Side-chain replacements in a minibinder against a plasmid stabilization system protein

The starting design was an 84-residue minibinder that rested against its target, a plasmid stabilization system protein, through its first two helices and the region around its third and fourth strands. All structures and binding effects described here were computed, and experiments would be needed to confirm them.

Target sequence: MECKVKFIDLELKHAFEDLEKSDPRLFKEVNKAIQDICQNSFCGRNVKKKLIPKELVQKHKIDNLWIYNLRKDWRLLYSVGRDEIEIIAVILDWMDHKDYEKLFKF

Starting binder sequence: ERELIESIAEQSRFYYAVYFGLSREREALLRVRVRRKADDDDDDGDRVYLAEVSDPESGRRARFAITVDDDGDLVFEGGPRPIN

Here is the predicted structure of the unmutated complex.
Amino acid sequence: MECKVKFIDLELKHAFEDLEKSDPRLFKEVNKAIQDICQNSFCGRNVKKKLIPKELVQKHKIDNLWIYNLRKDWRLLYSVGRDEIEIIAVILDWMDHKDYEKLFKF
Amino acid sequence: ERELIESIAEQSRFYYAVYFGLSREREALLRVRVRRKADDDDDDGDRVYLAEVSDPESGRRARFAITVDDDGDLVFEGGPRPIN
């Protein structure tokens, strides 16, 4: 099955493309994460449904959310769909694991 | 509890179909057996369920592990693990 990946919006896609020049290490890490997720969509950590921001559910029709841990404190948020993987966000998180859940209460 | 079991089964069926690249029609034919793994002692807080998904067309089976908190919210602990 072909792995289709999309970004939640063009703004995020363009921000990612700009990373190649501004932060090439992070750019490579995000690309590696996407490859891993394409091989196994379940390689990240599943997020409780109640913690998914309502905007994502209503505006983008997201019904599941997963987190791939990048190096250091970076996190890649994605959603698994029937035919595609949707990249939701790349965020910096330097809190302990308890504060991990607080990042979803926008 | 019936609603929880049904939710686990529905999500397990979807994730199984995604993992194995099954059509909606094949997904609808999957059978799911859900059982609680934890004993009668739940001192560790969260409950663990196992969802065994069987595909009658291929003969394949796979198992999900699901953690459920006190509010009934589900967390899938990774993807399906094949069983033969």
């Amino acid at each position: 099955m072909e792995c289709k990946v999309k970004f939640i919006d063009l703004e995020l896609k363009h921000a990612f493309e700009d990373l190649e020049k501004s932060d090439p290490r992070l750019f490579k890490e995000v690309n590696k994460a996407i490859q891993d997720i394409c091989q196994n969509s379940f390689c990240g950590r599943n997020v409780k449904k109640k913690l998914i921001p309502k905007e994502l559910v209503q505006k983008h029709k997201i019904d599941n959310l997963w987190i791939y841990n990048l190096r250091k404190d970076w996190r890649l948020l994605y959603s698994v769909g029937r035919d595609e993987i949707e990249i939701i966000a790349v965020i910096l998180d330097w809190m302990d694991h308890k504060d991990y859940e607080k990042l979803f209460k926008f | 509890e019936r609603e929880l079991i049904e939710s686990i089964a529905e999500q397990s069926r979807f994730y199984y179909a995604v993992y194995f690249g099954l059509s909606r029609e094949r997904e609808a034919l999957l059978r799911v057996r859900v059982r609680r793994k934890a004993d009668d002692d739940d001192d560790d807080g969260d409950r663990v369920y196992l969802a065994e998904v069987s595909d009658p067309e291929s003969g394949r089976r796979a198992r999900f592990a699901i953690t459920v908190d006190d509010d009934g919210d589900l967390v899938f602990e990774g993807g399906p693990r094949p069983i033969n």

On the binder's first helix, Phe14 lay against target Gly81 and Arg82, Tyr15 against Phe42 and Trp66, and Tyr19 against Phe42. From the second helix, Glu27 formed a salt bridge with target Arg82, while Arg24 touched that arginine despite their shared charge. Binder Asp69, Asp71 and Asp73 made an acidic patch facing target Lys48 and Lys50. On the fourth strand, Val75 met target Asn46 and Lys48, and Phe76 contacted Trp66 and hydrogen-bonded through its backbone to Asn46. Each round began from the best design so far, called the parent.

Round 1 changed binder Val18 to Ile on the first helix, and predicted affinity decreased. Valine had only grazed target Val80, Gly81 and Arg82, whereas isoleucine, one carbon larger, settled against Val80 and Arg82. The closer contact did not explain the loss, and the parent stayed unchanged.

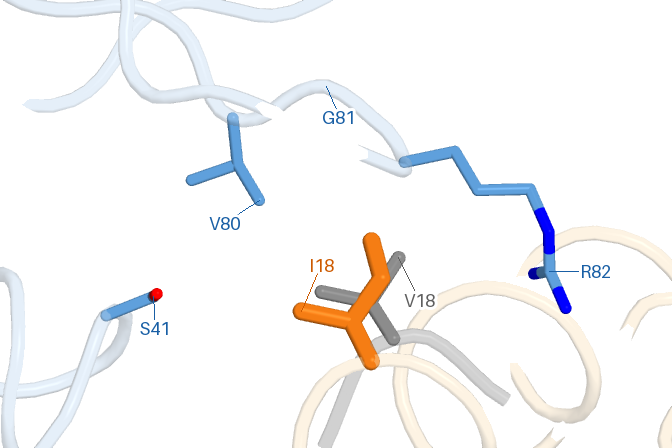
Val18 to Ile is shown near target Val80, Gly81 and Arg82, with the old side chain gray, the new one orange and target residues blue. Dashes in these pictures mark polar contacts in a single prediction; only those that persist from model to model count as bonds in the text.

Round 2 combined Gln11 to Arg, Phe14 to Glu and Tyr15 to Phe, and the design was far less likely to bind, by the model. The binder took a different position, with Arg11 on target Asn46 and both Glu14 and Phe15 on Phe42. Position 14 had left Gly81 and Arg82, and position 15 had left Trp66. Losing a ring and a hydroxyl may have unseated the first helix, but no single replacement could be blamed.

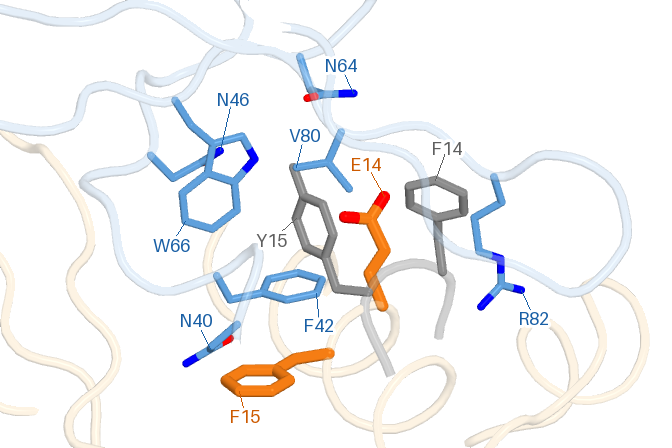
Tyr15 to Phe and Phe14 to Glu are shown with target Phe42, Trp66 and Arg82.

In round 3, Arg24 to Tyr, Leu74 to Glu and Gly78 to Tyr were together predicted to be very harmful. In the parent, Arg24 touched target Arg82, Leu74 skimmed Asn46, Lys48 and Lys49, and Gly78 sat in a loop at the edge of Phe42 and Trp66. The variant could not be placed reliably, so crowding by a tyrosine in place of glycine remained only one possible cause.

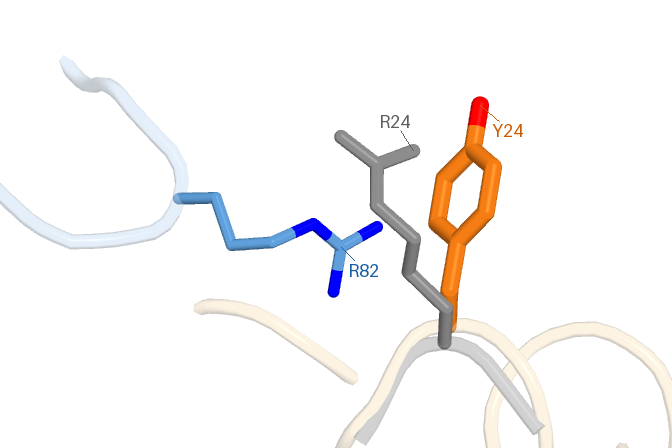
Arg24 to Tyr is shown beside target Arg82, with the variant laid onto the parent's pose.

Round 4 changed Asp73 to Ser on the fourth strand, and predicted affinity decreased sharply. The aspartate had rested against target Lys48 and Lys50 and formed a salt bridge with Lys50. Serine made only glancing contact with Arg45 and Asn46, and binder Phe76 lost its packing against Asn46. A short, neutral side chain was probably unable to hold the strand beside these lysines.

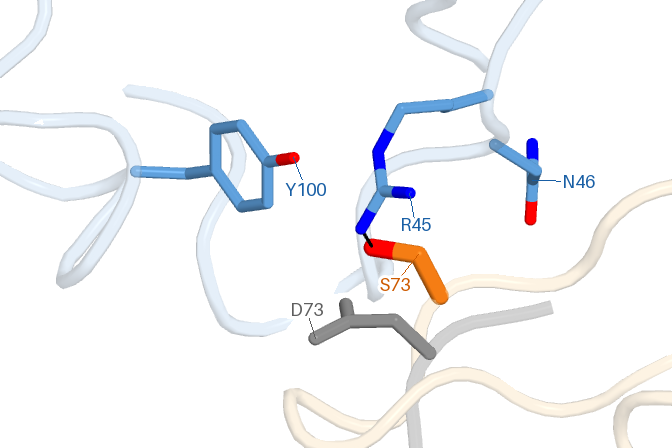
Asp73 to Ser is shown with target Arg45, Asn46 and Tyr100, with the parent laid onto the new pose.

Round 5 tested Gln11 to Arg alone, which was predicted to be helpful. Glutamine had scarcely reached target Lys49 from the first helix, but the longer, positive arginine formed a salt bridge with Asp63. That pairing apparently outweighed the nearby positive charge of Lys49. Binder Val18 and Pro80 also gained contact with target Phe42, and Asp69 packed against Lys48. This design became the parent, and it suggested that Arg11 alone had not caused the loss in round 2.

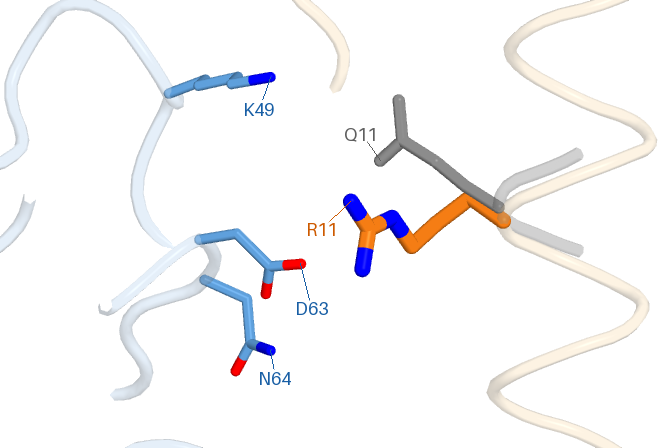
Gln11 to Arg is shown with target Lys49, Asp63 and Asn64.

Round 6 brought together Arg11 to Gln, Val18 to Ile and Arg24 to Glu, leaving the binder less likely to bind, by the model. Glu24 turned a like-charge encounter with target Arg82 into a salt bridge, and Ile18 lay along Val80, Gly81 and Arg82. However, the bridge to target Asp63 disappeared, position 18 left Phe42, and binder Phe76 came away from Trp66. These losses plausibly exceeded any benefit from the new charge pair, and the parent kept Arg11.

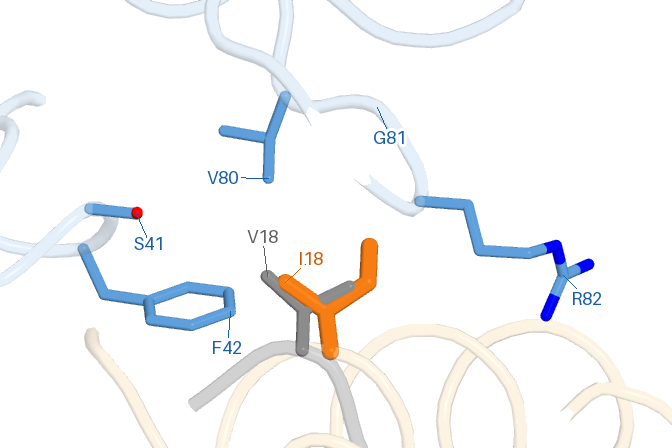
Val18 to Ile is shown among target Phe42, Val80, Gly81 and Arg82.

With Arg24 to Trp, Asp73 to Trp and Pro80 to Met in round 7, predicted affinity decreased greatly. No dependable arrangement of the complex emerged. The replaced residues had contacted target Arg82, the Lys48 and Lys50 pair, and Phe42, respectively. Exchanging the acid at position 73 for a bulky ring was a likely contributor, given round 4, though its effect was not isolated.

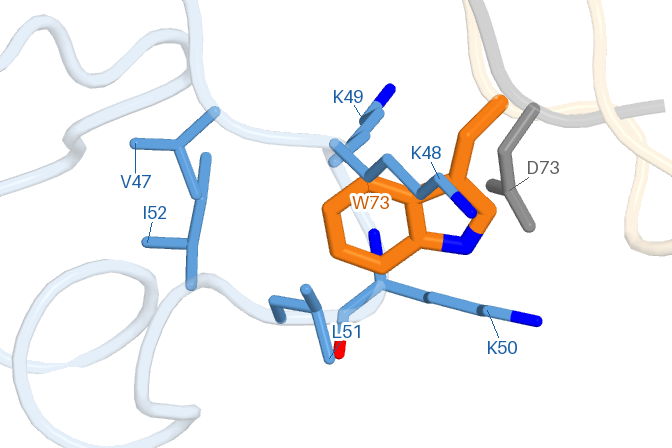
Asp73 to Trp is shown near target Lys48, Lys49 and Lys50, with the variant laid onto the parent's pose.

Round 8 returned to Val18 to Ile, now alongside Arg11, and the replacement was predicted to be harmful. Isoleucine kept valine's contacts with target Phe42 and Val80 and added Gly81 and Arg82. Meanwhile, binder Phe14 lost target Gly81 and Phe76 lost Trp66. In this setting, the larger side chain seemed to gain its contacts at the expense of the binder's aromatic residues.

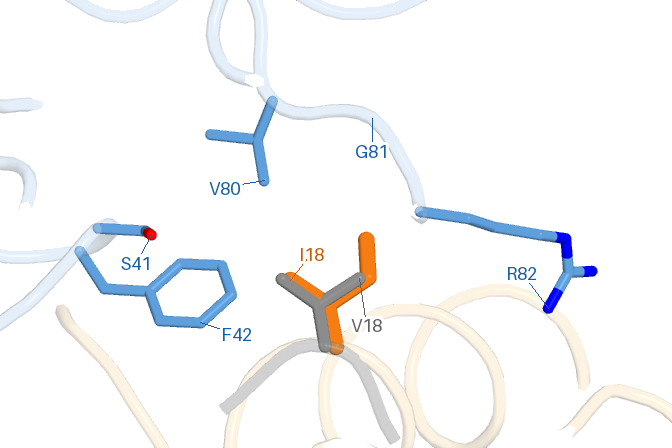
Val18 to Ile is shown with target Ser41, Phe42, Val80, Gly81 and Arg82.

In round 9, Val75 to His on the fourth strand made the design much less likely to bind, by the model. Histidine preserved the contact with target Lys48, packed against Asn46 and hydrogen-bonded to its backbone, while binder Asp73 reached Lys49. Against this, Val18 lost its packing with target Phe42, as did Asp69 with Lys48. The larger, polar ring may have disturbed the wider fit, although the contacts did not account for so large a loss.

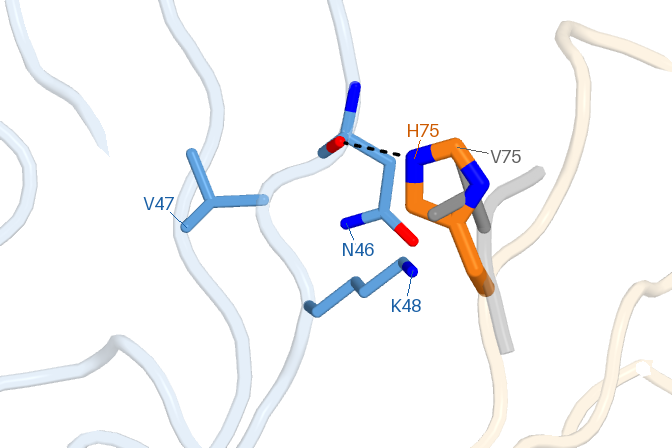
Val75 to His is shown beside target Asn46, Val47 and Lys48.

Round 10 introduced Arg24 to Gln, Asp73 to Pro and Leu74 to His, a combination predicted to be strongly harmful. The binder's position became uncertain, so no new contacts could be read. Proline removed the charge that had paired with target Lys50 and, lacking a backbone amide hydrogen, may have distorted the fourth strand. The other replacements, near target Arg82 and Lys48, could also have contributed.

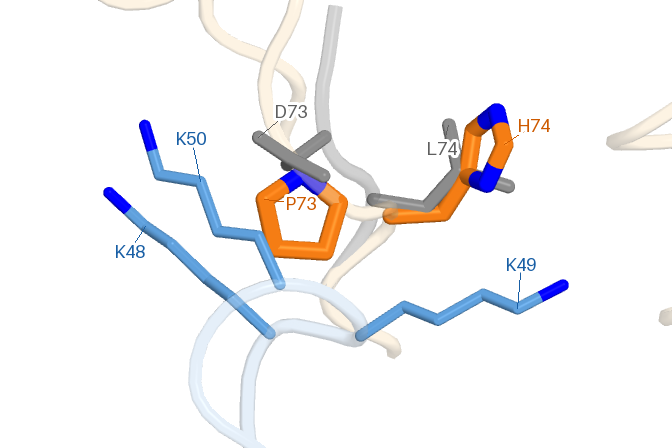
Asp73 to Pro and Leu74 to His are shown with target Lys48, Lys49 and Lys50, with the variant laid onto the parent's pose.

When round 11 changed only Arg24 to Trp, predicted affinity decreased steeply. Tryptophan removed the like charge beside target Arg82 but hardly touched that residue. Binder Phe14 also lost Arg82, and Val18 traded target Phe42 for Ile88. A new hydrogen bond from Arg11 to the backbone of target Asp63 did not compensate. The flexible arginine may have supported the packing around Arg82 in a way that a rigid ring could not.

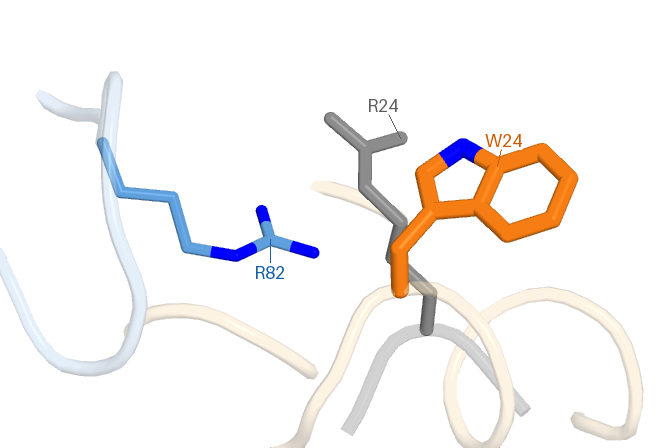
Arg24 to Trp is shown next to target Arg82.

Round 12 combined Phe14 to Val, Val18 to Ile and Glu27 to His, and by the model the result was far less likely to bind. It yielded no trustworthy binding geometry. The set removed both the ring that had covered target Gly81 and Arg82 and the acid that had paired with Arg82, which probably weakened that side of the interface. The individual effects could not be separated.

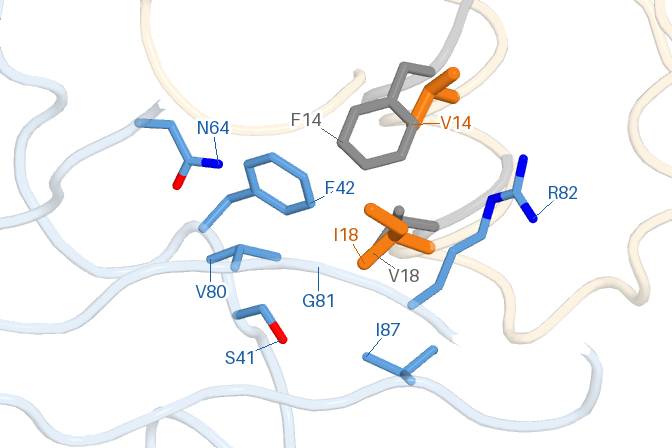
Val18 to Ile and Phe14 to Val are shown with target Phe42, Val80, Gly81 and Arg82.

Round 13 applied Arg11 to Gly, Tyr19 to Val and Ser23 to Ala, and predicted affinity decreased markedly. Again the binder could not be positioned with confidence. Glycine could not bridge to target Asp63, and valine offered Phe42 no aromatic ring; both also tend to suit helices poorly. Ser23, in a loop, had merely brushed target Arg82, making the helix replacements the likelier, though unproven, causes.

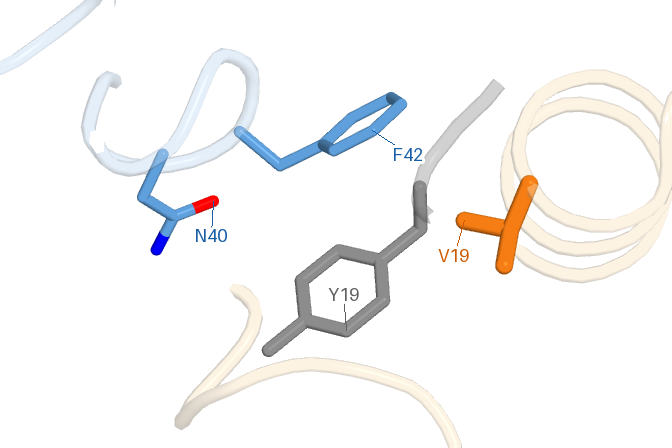
Tyr19 to Val is shown near target Asn40 and Phe42.

In round 14, Thr67 to Asp, Leu74 to Phe and Val75 to Ala made the design more likely to bind, by the model. On the third strand, Asp67 came just within reach of target Lys48, where threonine had made no steady contact. Phe74 remained peripheral, while Ala75 lay against Asn46 as well as Lys48. Binder Asp46 gained a salt bridge to target Lys48, and Asp73 a hydrogen bond to the backbone of Lys49. On the first helix, Arg11 no longer sat close to target Lys49, Phe14 lost Arg82, and Val18 exchanged Phe42 for Ile88. A smaller side chain and an added acid may have seated the strands better against the lysines, but none of the replacements was tested alone. All three passed into the new parent.

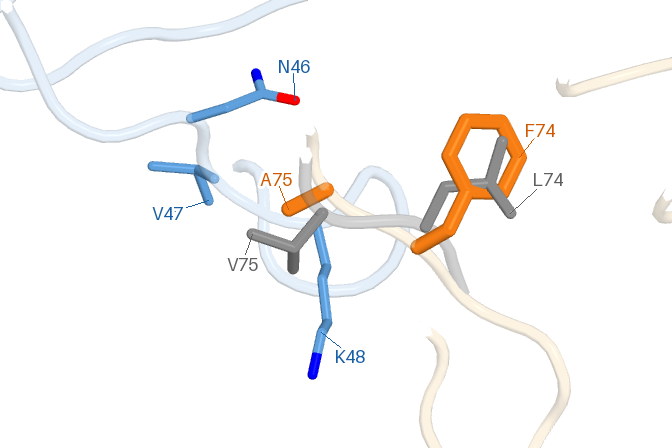
Val75 to Ala and Leu74 to Phe are shown with target Asn46, Val47 and Lys48.

Round 15 changed Tyr16 to Ala, Val18 to Ile and Tyr19 to Ala, which together were predicted to be harmless but gave no clear gain. Position 16 had no steady target contact in either form. Ile18 kept valine's contacts with target Val80 and Ile88, Ala19 still reached Phe42, and binder Arg24 again lay near the like charge of Arg82. Isoleucine may have been tolerated because of its smaller neighbors or the altered parent. The parent was retained.

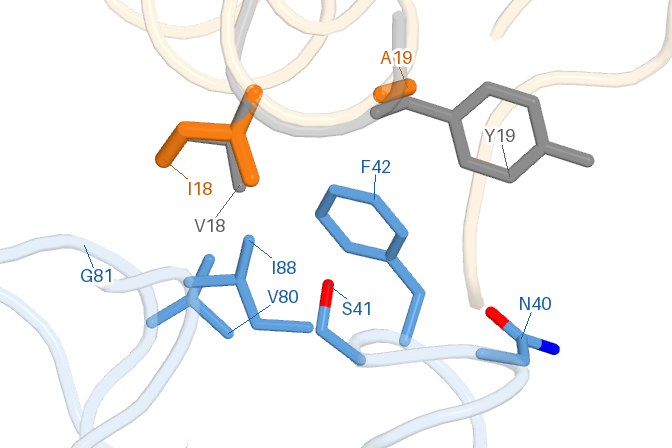
Val18 to Ile and Tyr19 to Ala are shown with target Phe42, Val80 and Ile88.

Round 16 tested Arg24 to Glu alone, and predicted affinity decreased sharply. Arginine had only lightly touched target Arg82 and Asp83. Glutamate did not pair with Arg82 as it had in round 6; instead, the binder adopted a different orientation, with Glu24 against target Asn46 and hydrogen-bonded to its backbone. Reversing the charge may have changed the electrostatic balance between orientations, but arginine's sparse contacts did not explain its importance. The replacement was dropped.

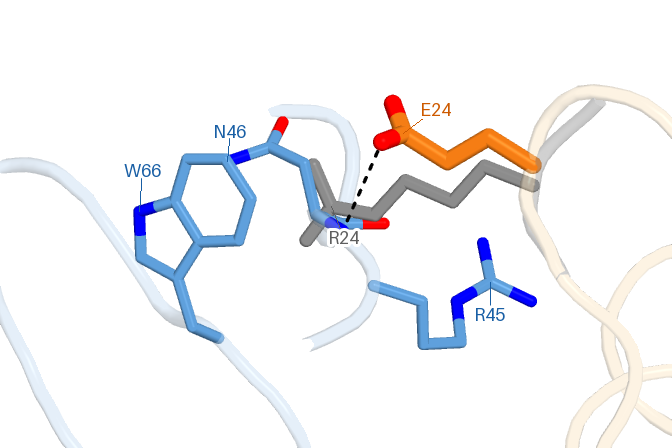
Arg24 to Glu is shown with target Arg45, Asn46 and Trp66, with the parent laid onto the new pose.

The best design was that of round 14, carrying Gln11 to Arg, Thr67 to Asp, Leu74 to Phe and Val75 to Ala. By the model, it was far more likely to bind than the starting design, and its interface was predicted with confidence.

Final binder sequence: ERELIESIAERSRFYYAVYFGLSREREALLRVRVRRKADDDDDDGDRVYLAEVSDPESGRRARFAIDVDDDGDFAFEGGPRPIN

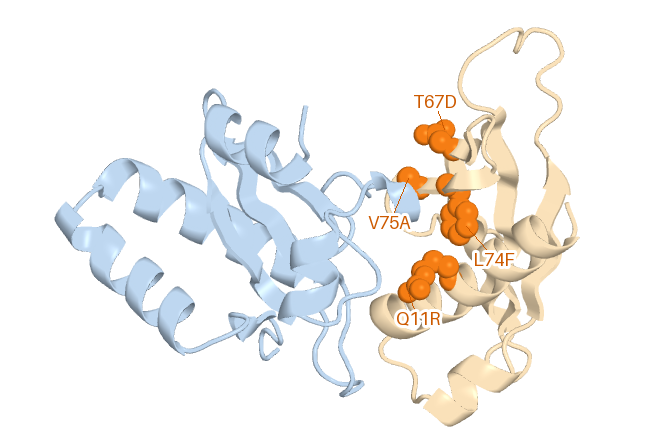
The final complex is shown with the target pale blue, the binder pale orange and side chains that differ from the start as orange spheres.

Overall, the predictions favored a first helix that covered the target's hydrophobic surface and placed an arginine at position 11 to pair with target Asp63. Binder Tyr15 lay against target Phe42, Asn64, Trp66 and Val80 and hydrogen-bonded to Trp66. Around it, aromatic Phe14 met Gly81, compact Val18 met Val80 and Ile88, and Tyr19 and the loop residue Pro80 met Phe42. The rings at binder positions 16 and 19 appeared dispensable in one combination, while isoleucine at 18 never brought a predicted gain.

Opposite the target's lysines, the predictions favored acidic side chains, with binder Asp46 and Asp69 bridging to Lys48 and Asp73 hydrogen-bonding to the backbone of Lys49 and Lys50. A small residue at binder position 75, accompanied by Asp67 and Phe74, suited target Asn46 and Lys48, while Phe76 held Asn46 and Trp66. The predictions argued against removing the binder's Asp73, placing histidine at 75, or replacing Arg24, even though its charge looked mismatched with target Arg82.